Student: The site on my target, the YopX protein from Nekkelsvirus, includes its only cysteine, set in a loop. I have a nanobody to pair with it.

Target: MKKQVIILSTDSGDWEGMYINGKLIDEGHTLGEGNNKIYLLEQSEIHGFNSGDVEFKELTESDSENVANYGCMLDSISDYIDAYTS

Starting nanobody: EVQLVESGGGLVQPGGSLRLSCTTSTSISSLRAVGWYRQAPGKQRELVASINSFDSTNYADSMKGRFTISRDNARNTVFLEMNNLTTEDTAVYYCNAVLILPGGIVIEYWGQGTQVTVSS

In silico complex, binder last:
């Protein structure tokens, strides 16, 4: 029952989204108002994951441009063209 | 189709305040984001503020502290409270809504715009 948790950011760092098992849970200019440790601890209790297992990834340039154009992240990681490189 | 109707624009003196309203034709809880952009003559359209379905707000840096976005889901209305206005805030203000559909399809809706003029 281990969940995949990814914090996915635009390449400029101006927008972030939290994905659990590939599904968007939250997005904003900076999640947790820039306090990632407190934010992740709170979210880990709500959604049942280990905050230490969270991966941080950056959107590719092309997907970042699309997010910037709409001001919104997509509902599923699989909906991005590339999402991230690694 | 989602229709957006803006109201509340007008002429105001520097230092004054205005409240803009945007009423949506569908439930705003079904929209990913609703917000405000503005465009002054000769300038590119820029974000002012938005509020998303996760209740997160996003403000352009120059508006932070002066402008407040809020929503009333029961009335399908998003408000922009604008305080301490200067002549540099003169622009047409547009309501914008974003709908996300399955398969990564993004649809944007725009209102007709409401003029805000800050002048002595």
């Amino acid at each position: 029952m281990k969940k995949q948790v990814i914090i996915l950011s635009t390449d400029s760092g101006d927008w972030e989204g939290m994905y659990i098992n590939g599904k968007l849970i939250d997005e904003g200019h900076t999640l947790g108002e820039g306090n990632n440790k407190i934010y992740l601890l709170e979210q880990s209790e709500i959604h049942g994951f280990n905050s230490g297992d969270v991966e941080f990834k950056e959107l590719t340039e092309s997907d970042s441009e699309n997010v910037a154009n709409y001001g919104c992240m997509l509902d599923s990681i699989s909906d991005y063209i590339d999402a991230y490189t690694s | 189709e989602v229709q957006l109707v803006e109201s509340g624009g007008g002429l105001v003196q520097p230092g004054g305040s205005l409240r803009l309203s945007c009423t949506t034709s569908t439930s705003i809880s079904s929209l990913r984001a609703v917000g405000w952009y503005r465009q002054a003559p000769g300038k590119q359209r820029e974000l002012v503020a938005s509020i998303n379905s996760f209740d997160s707000t996003n403000y352009a840096d120059s508006m932070k502290g002066r402008f407040t976005i809020s929503r009333d889901n029961a009335r399908n209305t998003v408000f922009l409270e604008m305080n301490n206005l200067t002549t540099e805030d003169t622009a047409v203000y547009y309501c914008n809504a974003v709908l996300i559909l399955p398969g990564g399809i993004v649809i944007e809706y725009w209102g007709q715009g409401t003029q805000v003029t800050v002048s002595s």

Tutor: All structures and binding effects here are predictions and may be mistaken. Numbering is sequential along each chain, not by an antibody scheme. The binder's CDR1 reaches that cysteine, Cys72, and the acidic Glu27 and Asp75. CDR2 lies along the target strand from Leu24 to Glu27, while CDR3 meets Tyr70 and Asp79. Each round modifies the best design so far, the parent.

Student: Is this binder improved by N52H+F54P?

Tutor: It appears not; predicted binding worsens sharply. In CDR2, Asn52 hydrogen-bonds to the backbone of target Glu27, and Phe54 lies against the strand. The variant has no reliable pose. Proline probably covers less of the strand, but either change could be responsible.

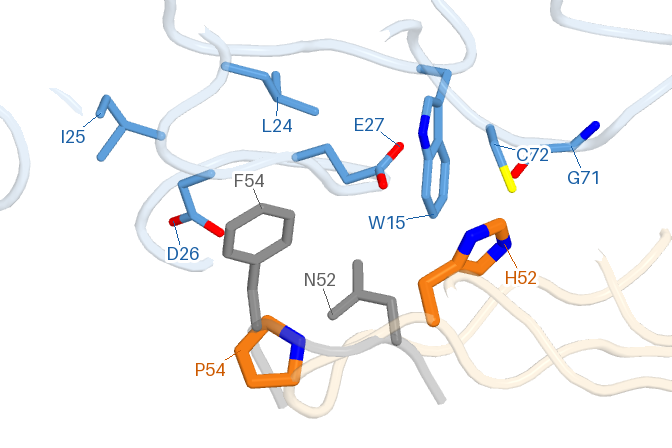
N52H+F54P near Trp15, Leu24 to Glu27 and Cys72, with old side chains gray, new ones orange and target residues blue. Throughout, dashed lines are the polar contacts of just the one model drawn; the text follows the consensus of the predictions, so the two can differ.

Student: After G104L, does binding go down?

Tutor: Yes, it is predicted to fall steeply. Gly104 in CDR3 hydrogen-bonds through its backbone to target Asp79, and leucine leaves no convincing complex. That approach may need glycine's small size or backbone freedom.

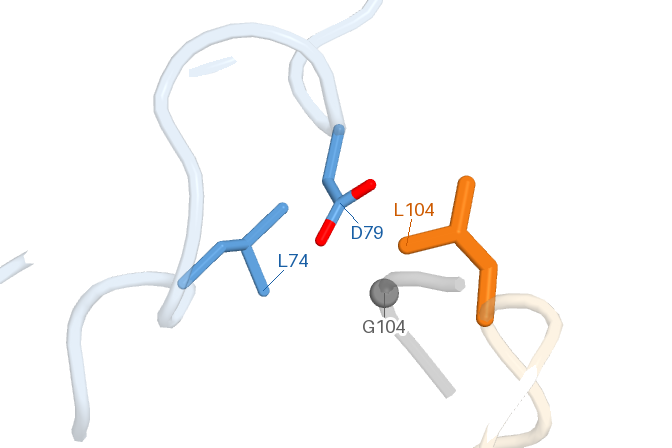
G104L near target Leu74 and Asp79.

Student: Does E108I make the binder stick better?

Tutor: No, computed binding stays roughly level, so the parent stands. Glutamate and isoleucine at this CDR3 position both rest against target Tyr70, suggesting the charge matters little.

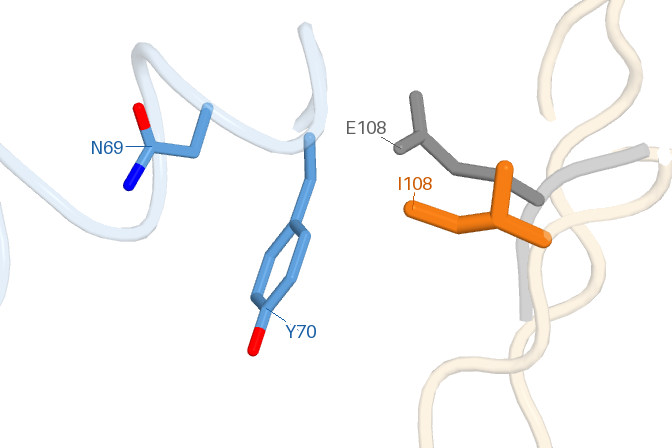
E108I near target Asn69 and Tyr70.

Student: How would you describe the impact of S56Y+N58H+G103Y?

Tutor: Strongly negative, in the prediction. In CDR2, Ser56 hydrogen-bonds to the target's Glu27 backbone and Asn58 touches its Trp15; Gly103 in CDR3 grazes Asp79. No trustworthy pose emerges. The added rings may crowd the interface, though none is tested alone.

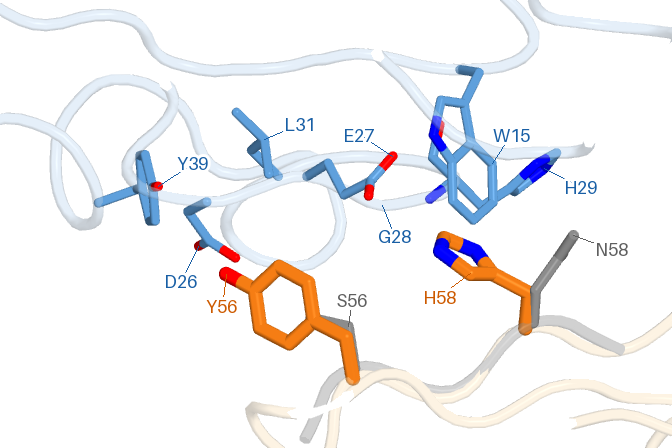
S56Y+N58H overlaid on the parent's pose, near target Trp15, Glu27 and His29.

Student: Is F54Y+E108Y an improvement?

Tutor: It appears not; modelled binding is much worse. The parent's contacts with the target strand and Tyr70 give way to an uncertain pose. An extra hydroxyl at 54 or a ring at 108 might fit poorly, but we cannot separate them.

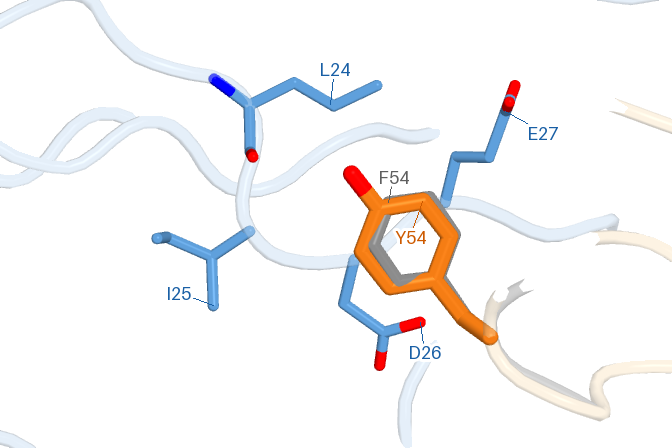
F54Y overlaid on the parent's pose, beside target Leu24 to Glu27.

Student: Does binding drop after N52T+V98L?

Tutor: No, it is predicted to rise, and this becomes the parent. Where Asn52 bonds to the target's Glu27 backbone, Thr52 hydrogen-bonds to Glu27 and packs against it and Cys72, plausibly because threonine offers both hydroxyl and methyl. In CDR3, Val98 touches Cys72, whereas the longer Leu98 reaches Tyr70. The changes share the credit.

Elsewhere, binder Arg32 gains packing with Asp75 and Ser56 with Trp15, Thr57's backbone bonds to His29, and Glu108 leaves Tyr70.

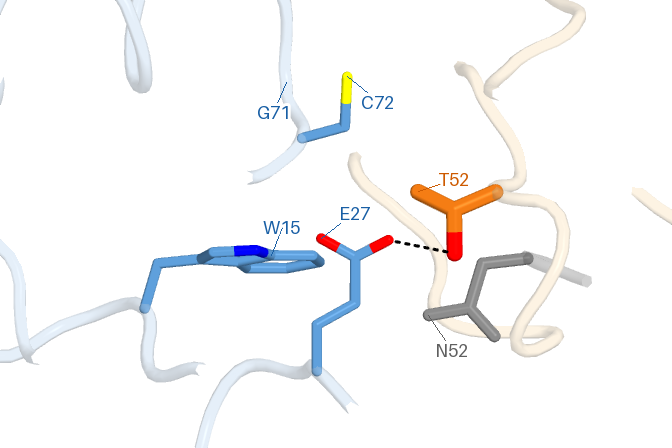
N52T near target Trp15, Glu27, Gly71 and Cys72.

Student: Would S56G+L98Y+G104D give a tighter binder?

Tutor: No, predicted binding is far weaker, with no dependable pose. Glycine removes the hydroxyl at 56, tyrosine adds bulk where Leu98 meets target Tyr70, and aspartate at 104 could be repelled by target Asp79. Any of these might contribute.

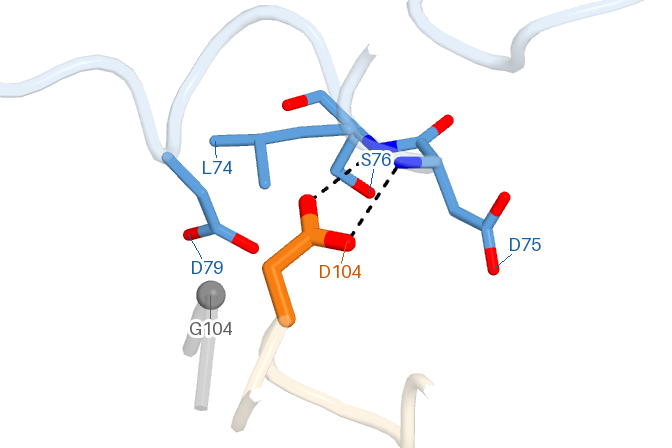
G104D near target Leu74, Asp75, Ser76 and Asp79.

Student: What is the impact of R32M+L98S+G104D?

Tutor: Most likely very negative for predicted binding. Binder Arg32 forms salt bridges with Glu27 and Asp75, packs against Cys72 and bonds to the Met73 backbone. Neutral methionine cannot form salt bridges, but Leu98 and Gly104 also go, so the unresolved pose has several possible causes.

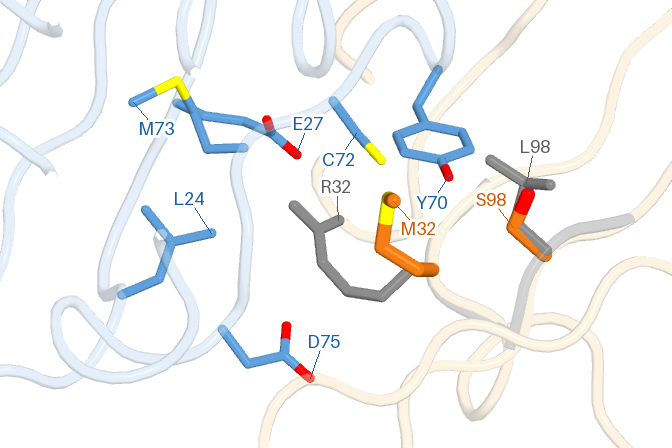
R32M+L98S overlaid on the parent's pose, near target Glu27, Tyr70, Cys72 and Asp75.

Student: Is the binder improved by R32K+T52F+F54W?

Tutor: It appears not; computed binding falls heavily and the pose is uncertain. Lysine keeps the charge but lacks arginine's broad hydrogen-bonding group. Phenylalanine loses Thr52's hydroxyl beside target Glu27, and tryptophan may be too large against the strand. Their effects are entangled.

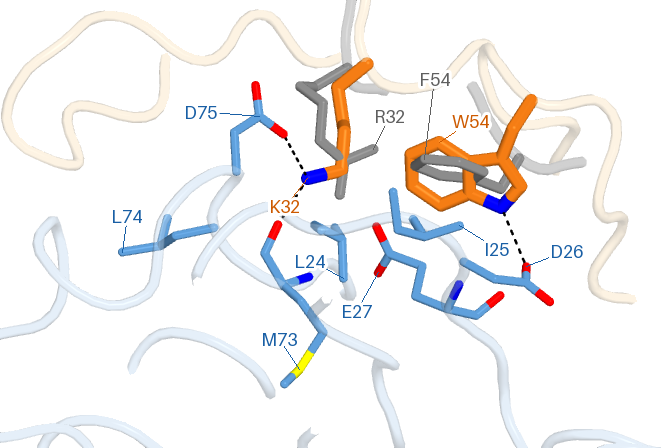
R32K+F54W near target Leu24 to Glu27, Met73 and Asp75.

Student: With I100T, does binding go down?

Tutor: No, it goes up in the prediction, giving a new parent. Ile100 in CDR3 now packs against target Leu74, whereas Thr100 hydrogen-bonds to Asp75. Threonine keeps the branched shape while adding a donor, which seems to suit this acidic neighbor.

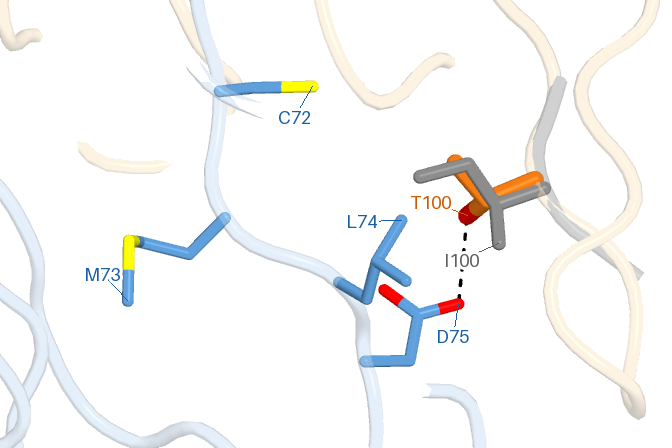
I100T near target Cys72 to Asp75.

Student: Does G103S strengthen binding?

Tutor: No, it is expected to weaken it greatly. In this parent, Gly103's backbone hydrogen-bonds to target Asp79, which serine only brushes. Binder Asn58 also loses a bond to the Gly71 backbone. Yet Tyr37 gains one to the Asn69 backbone, Thr100 packs against Asp75 and Glu108 returns to Tyr70. These contacts do not explain so large a drop.

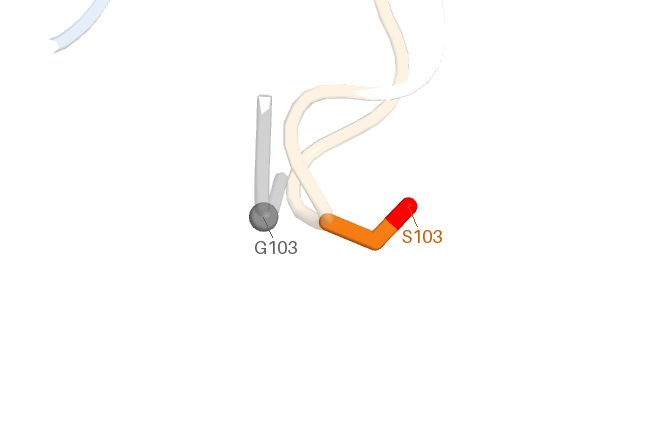
G103S with the parent overlaid on the new pose and no target residue close enough to draw.

Student: How would you describe the effect of V106T?

Tutor: Strongly negative, as modelled. Val106 in CDR3 leans on target Tyr70, but threonine keeps no stable contact. The binder's Asn58 and Gly103 also lose their bonds to Gly71 and Asp79. Since the shape is similar, the tyrosine ring probably prefers a nonpolar partner.

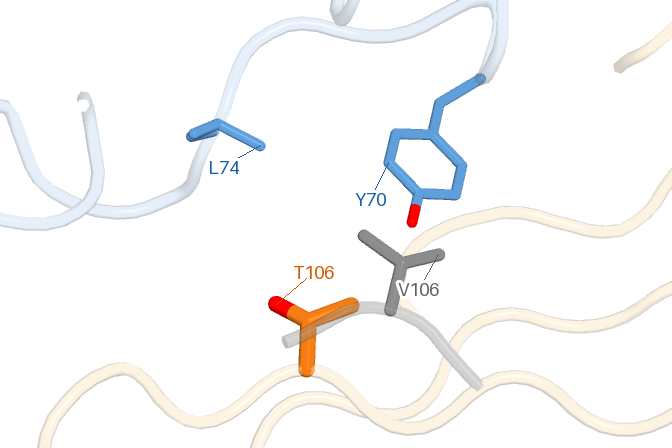
V106T near target Tyr70 and Leu74.

Student: Does T52S+L101R+G103K improve the binder?

Tutor: It appears not; predicted binding is far poorer, without a credible pose. Serine lacks the methyl Thr52 carries beside target Glu27 and Cys72. Leu101 skims Asp79 and Gly103 bonds to it, but positive charges there do not rescue this combination.

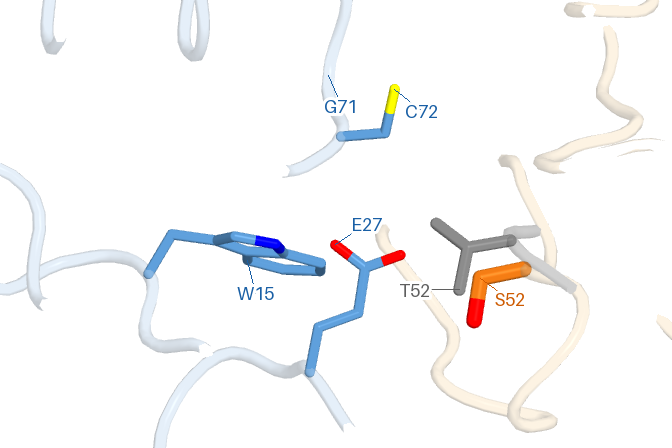
T52S near target Trp15, Glu27, Gly71 and Cys72.

Student: After A33V+G103P+V106I, is binding lower?

Tutor: No, it is predicted to be higher, and this becomes the parent. Ala33 in CDR1 has no lasting contact, while Val33 reaches target Cys72. Ile106 keeps valine's nonpolar contact with Tyr70. Pro103 gives up the Asp79 bond, and Asn58 loses its Gly71 bond, so neither looks essential. Better packing or a stiffer loop may help, but no change is isolated.

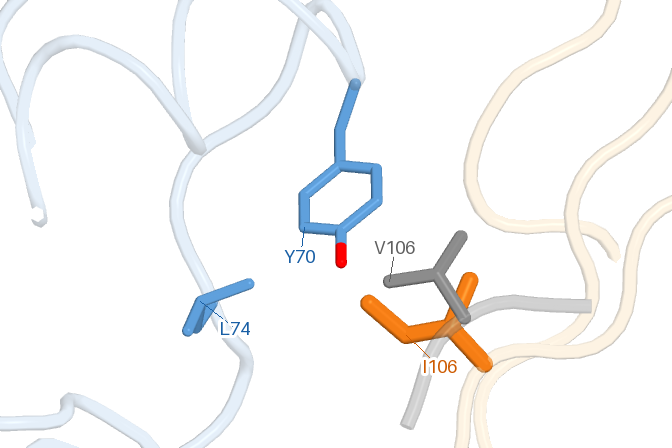
V106I near target Tyr70 and Leu74.

Student: Does T100R make it stick better?

Tutor: No, computed binding is much worse. Thr100 hydrogen-bonds to target Asp75, but arginine scarcely meets it, and binder Gly104 loses its bond to Asp79. Despite the opposite charge, arginine is probably too long here.

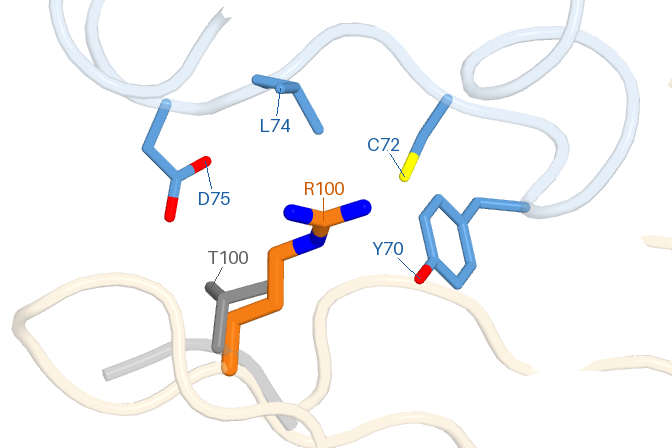
T100R near target Tyr70, Cys72, Leu74 and Asp75.

Student: And the impact of F54R+G104R?

Tutor: Very negative, the prediction suggests, with no settled pose. The binder trades its ring against the target strand and its glycine at Asp79 for long, charged chains. Nearby acids apparently do not compensate.

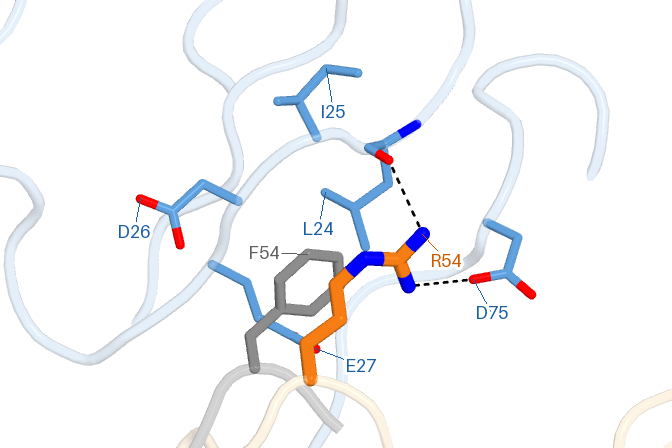
F54R near target Leu24 to Glu27 and Asp75.

Student: Is the binder improved by R32I+S56I?

Tutor: It appears not; expected binding drops sharply and no pose is convincing. Isoleucine can supply neither Arg32's salt bridges to target Glu27 and Asp75 nor Ser56's hydroxyl near the Glu27 backbone. Either loss could matter.

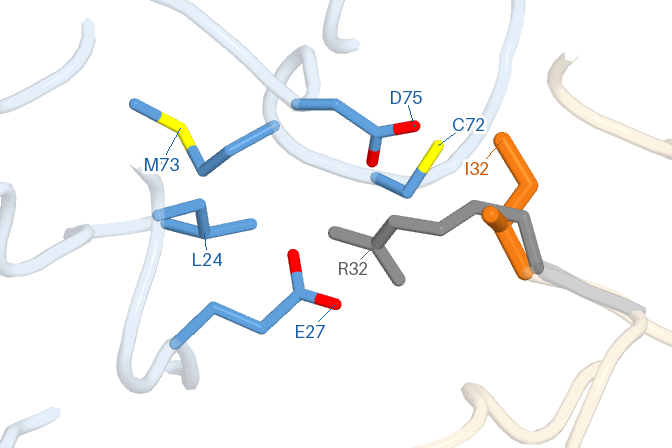
R32I overlaid on the parent's pose, near target Glu27, Cys72, Met73 and Asp75.

Student: Which design comes out best?

Tutor: The one carrying A33V+N52T+V98L+I100T+G103P+V106I. It is predicted to bind far better than the start, with moderate confidence in its interface.

Final nanobody: EVQLVESGGGLVQPGGSLRLSCTTSTSISSLRVVGWYRQAPGKQRELVASITSFDSTNYADSMKGRFTISRDNARNTVFLEMNNLTTEDTAVYYCNALLTLPPGIIIEYWGQGTQVTVSS

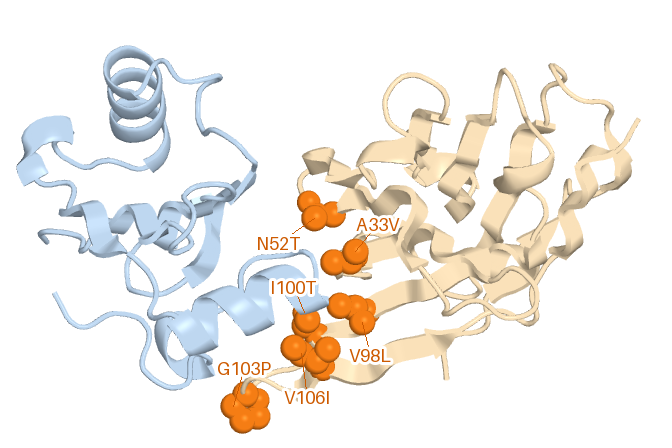
The final complex, with the target pale blue, the binder pale orange and side chains differing from the start as orange spheres.

Student: What does this target want from a binder?

Tutor: The predictions favor compact hydrogen-bonding side chains beside its acids: Thr52 and Ser56 at Glu27, and Thr100 at Asp75. They favor nonpolar packing, with Leu98 and Ile106 against Tyr70 and Val33 against Cys72, and glycine at 104, whose backbone meets Asp79. The best design also keeps Arg32 bridging Glu27 and Asp75, and Phe54 along the strand, though those two are only ever replaced alongside other changes.

They disfavor bulk at 104, threonine at 106, serine at 103 and arginine at 100. On this acidic surface, fit appears to matter more than added positive charge.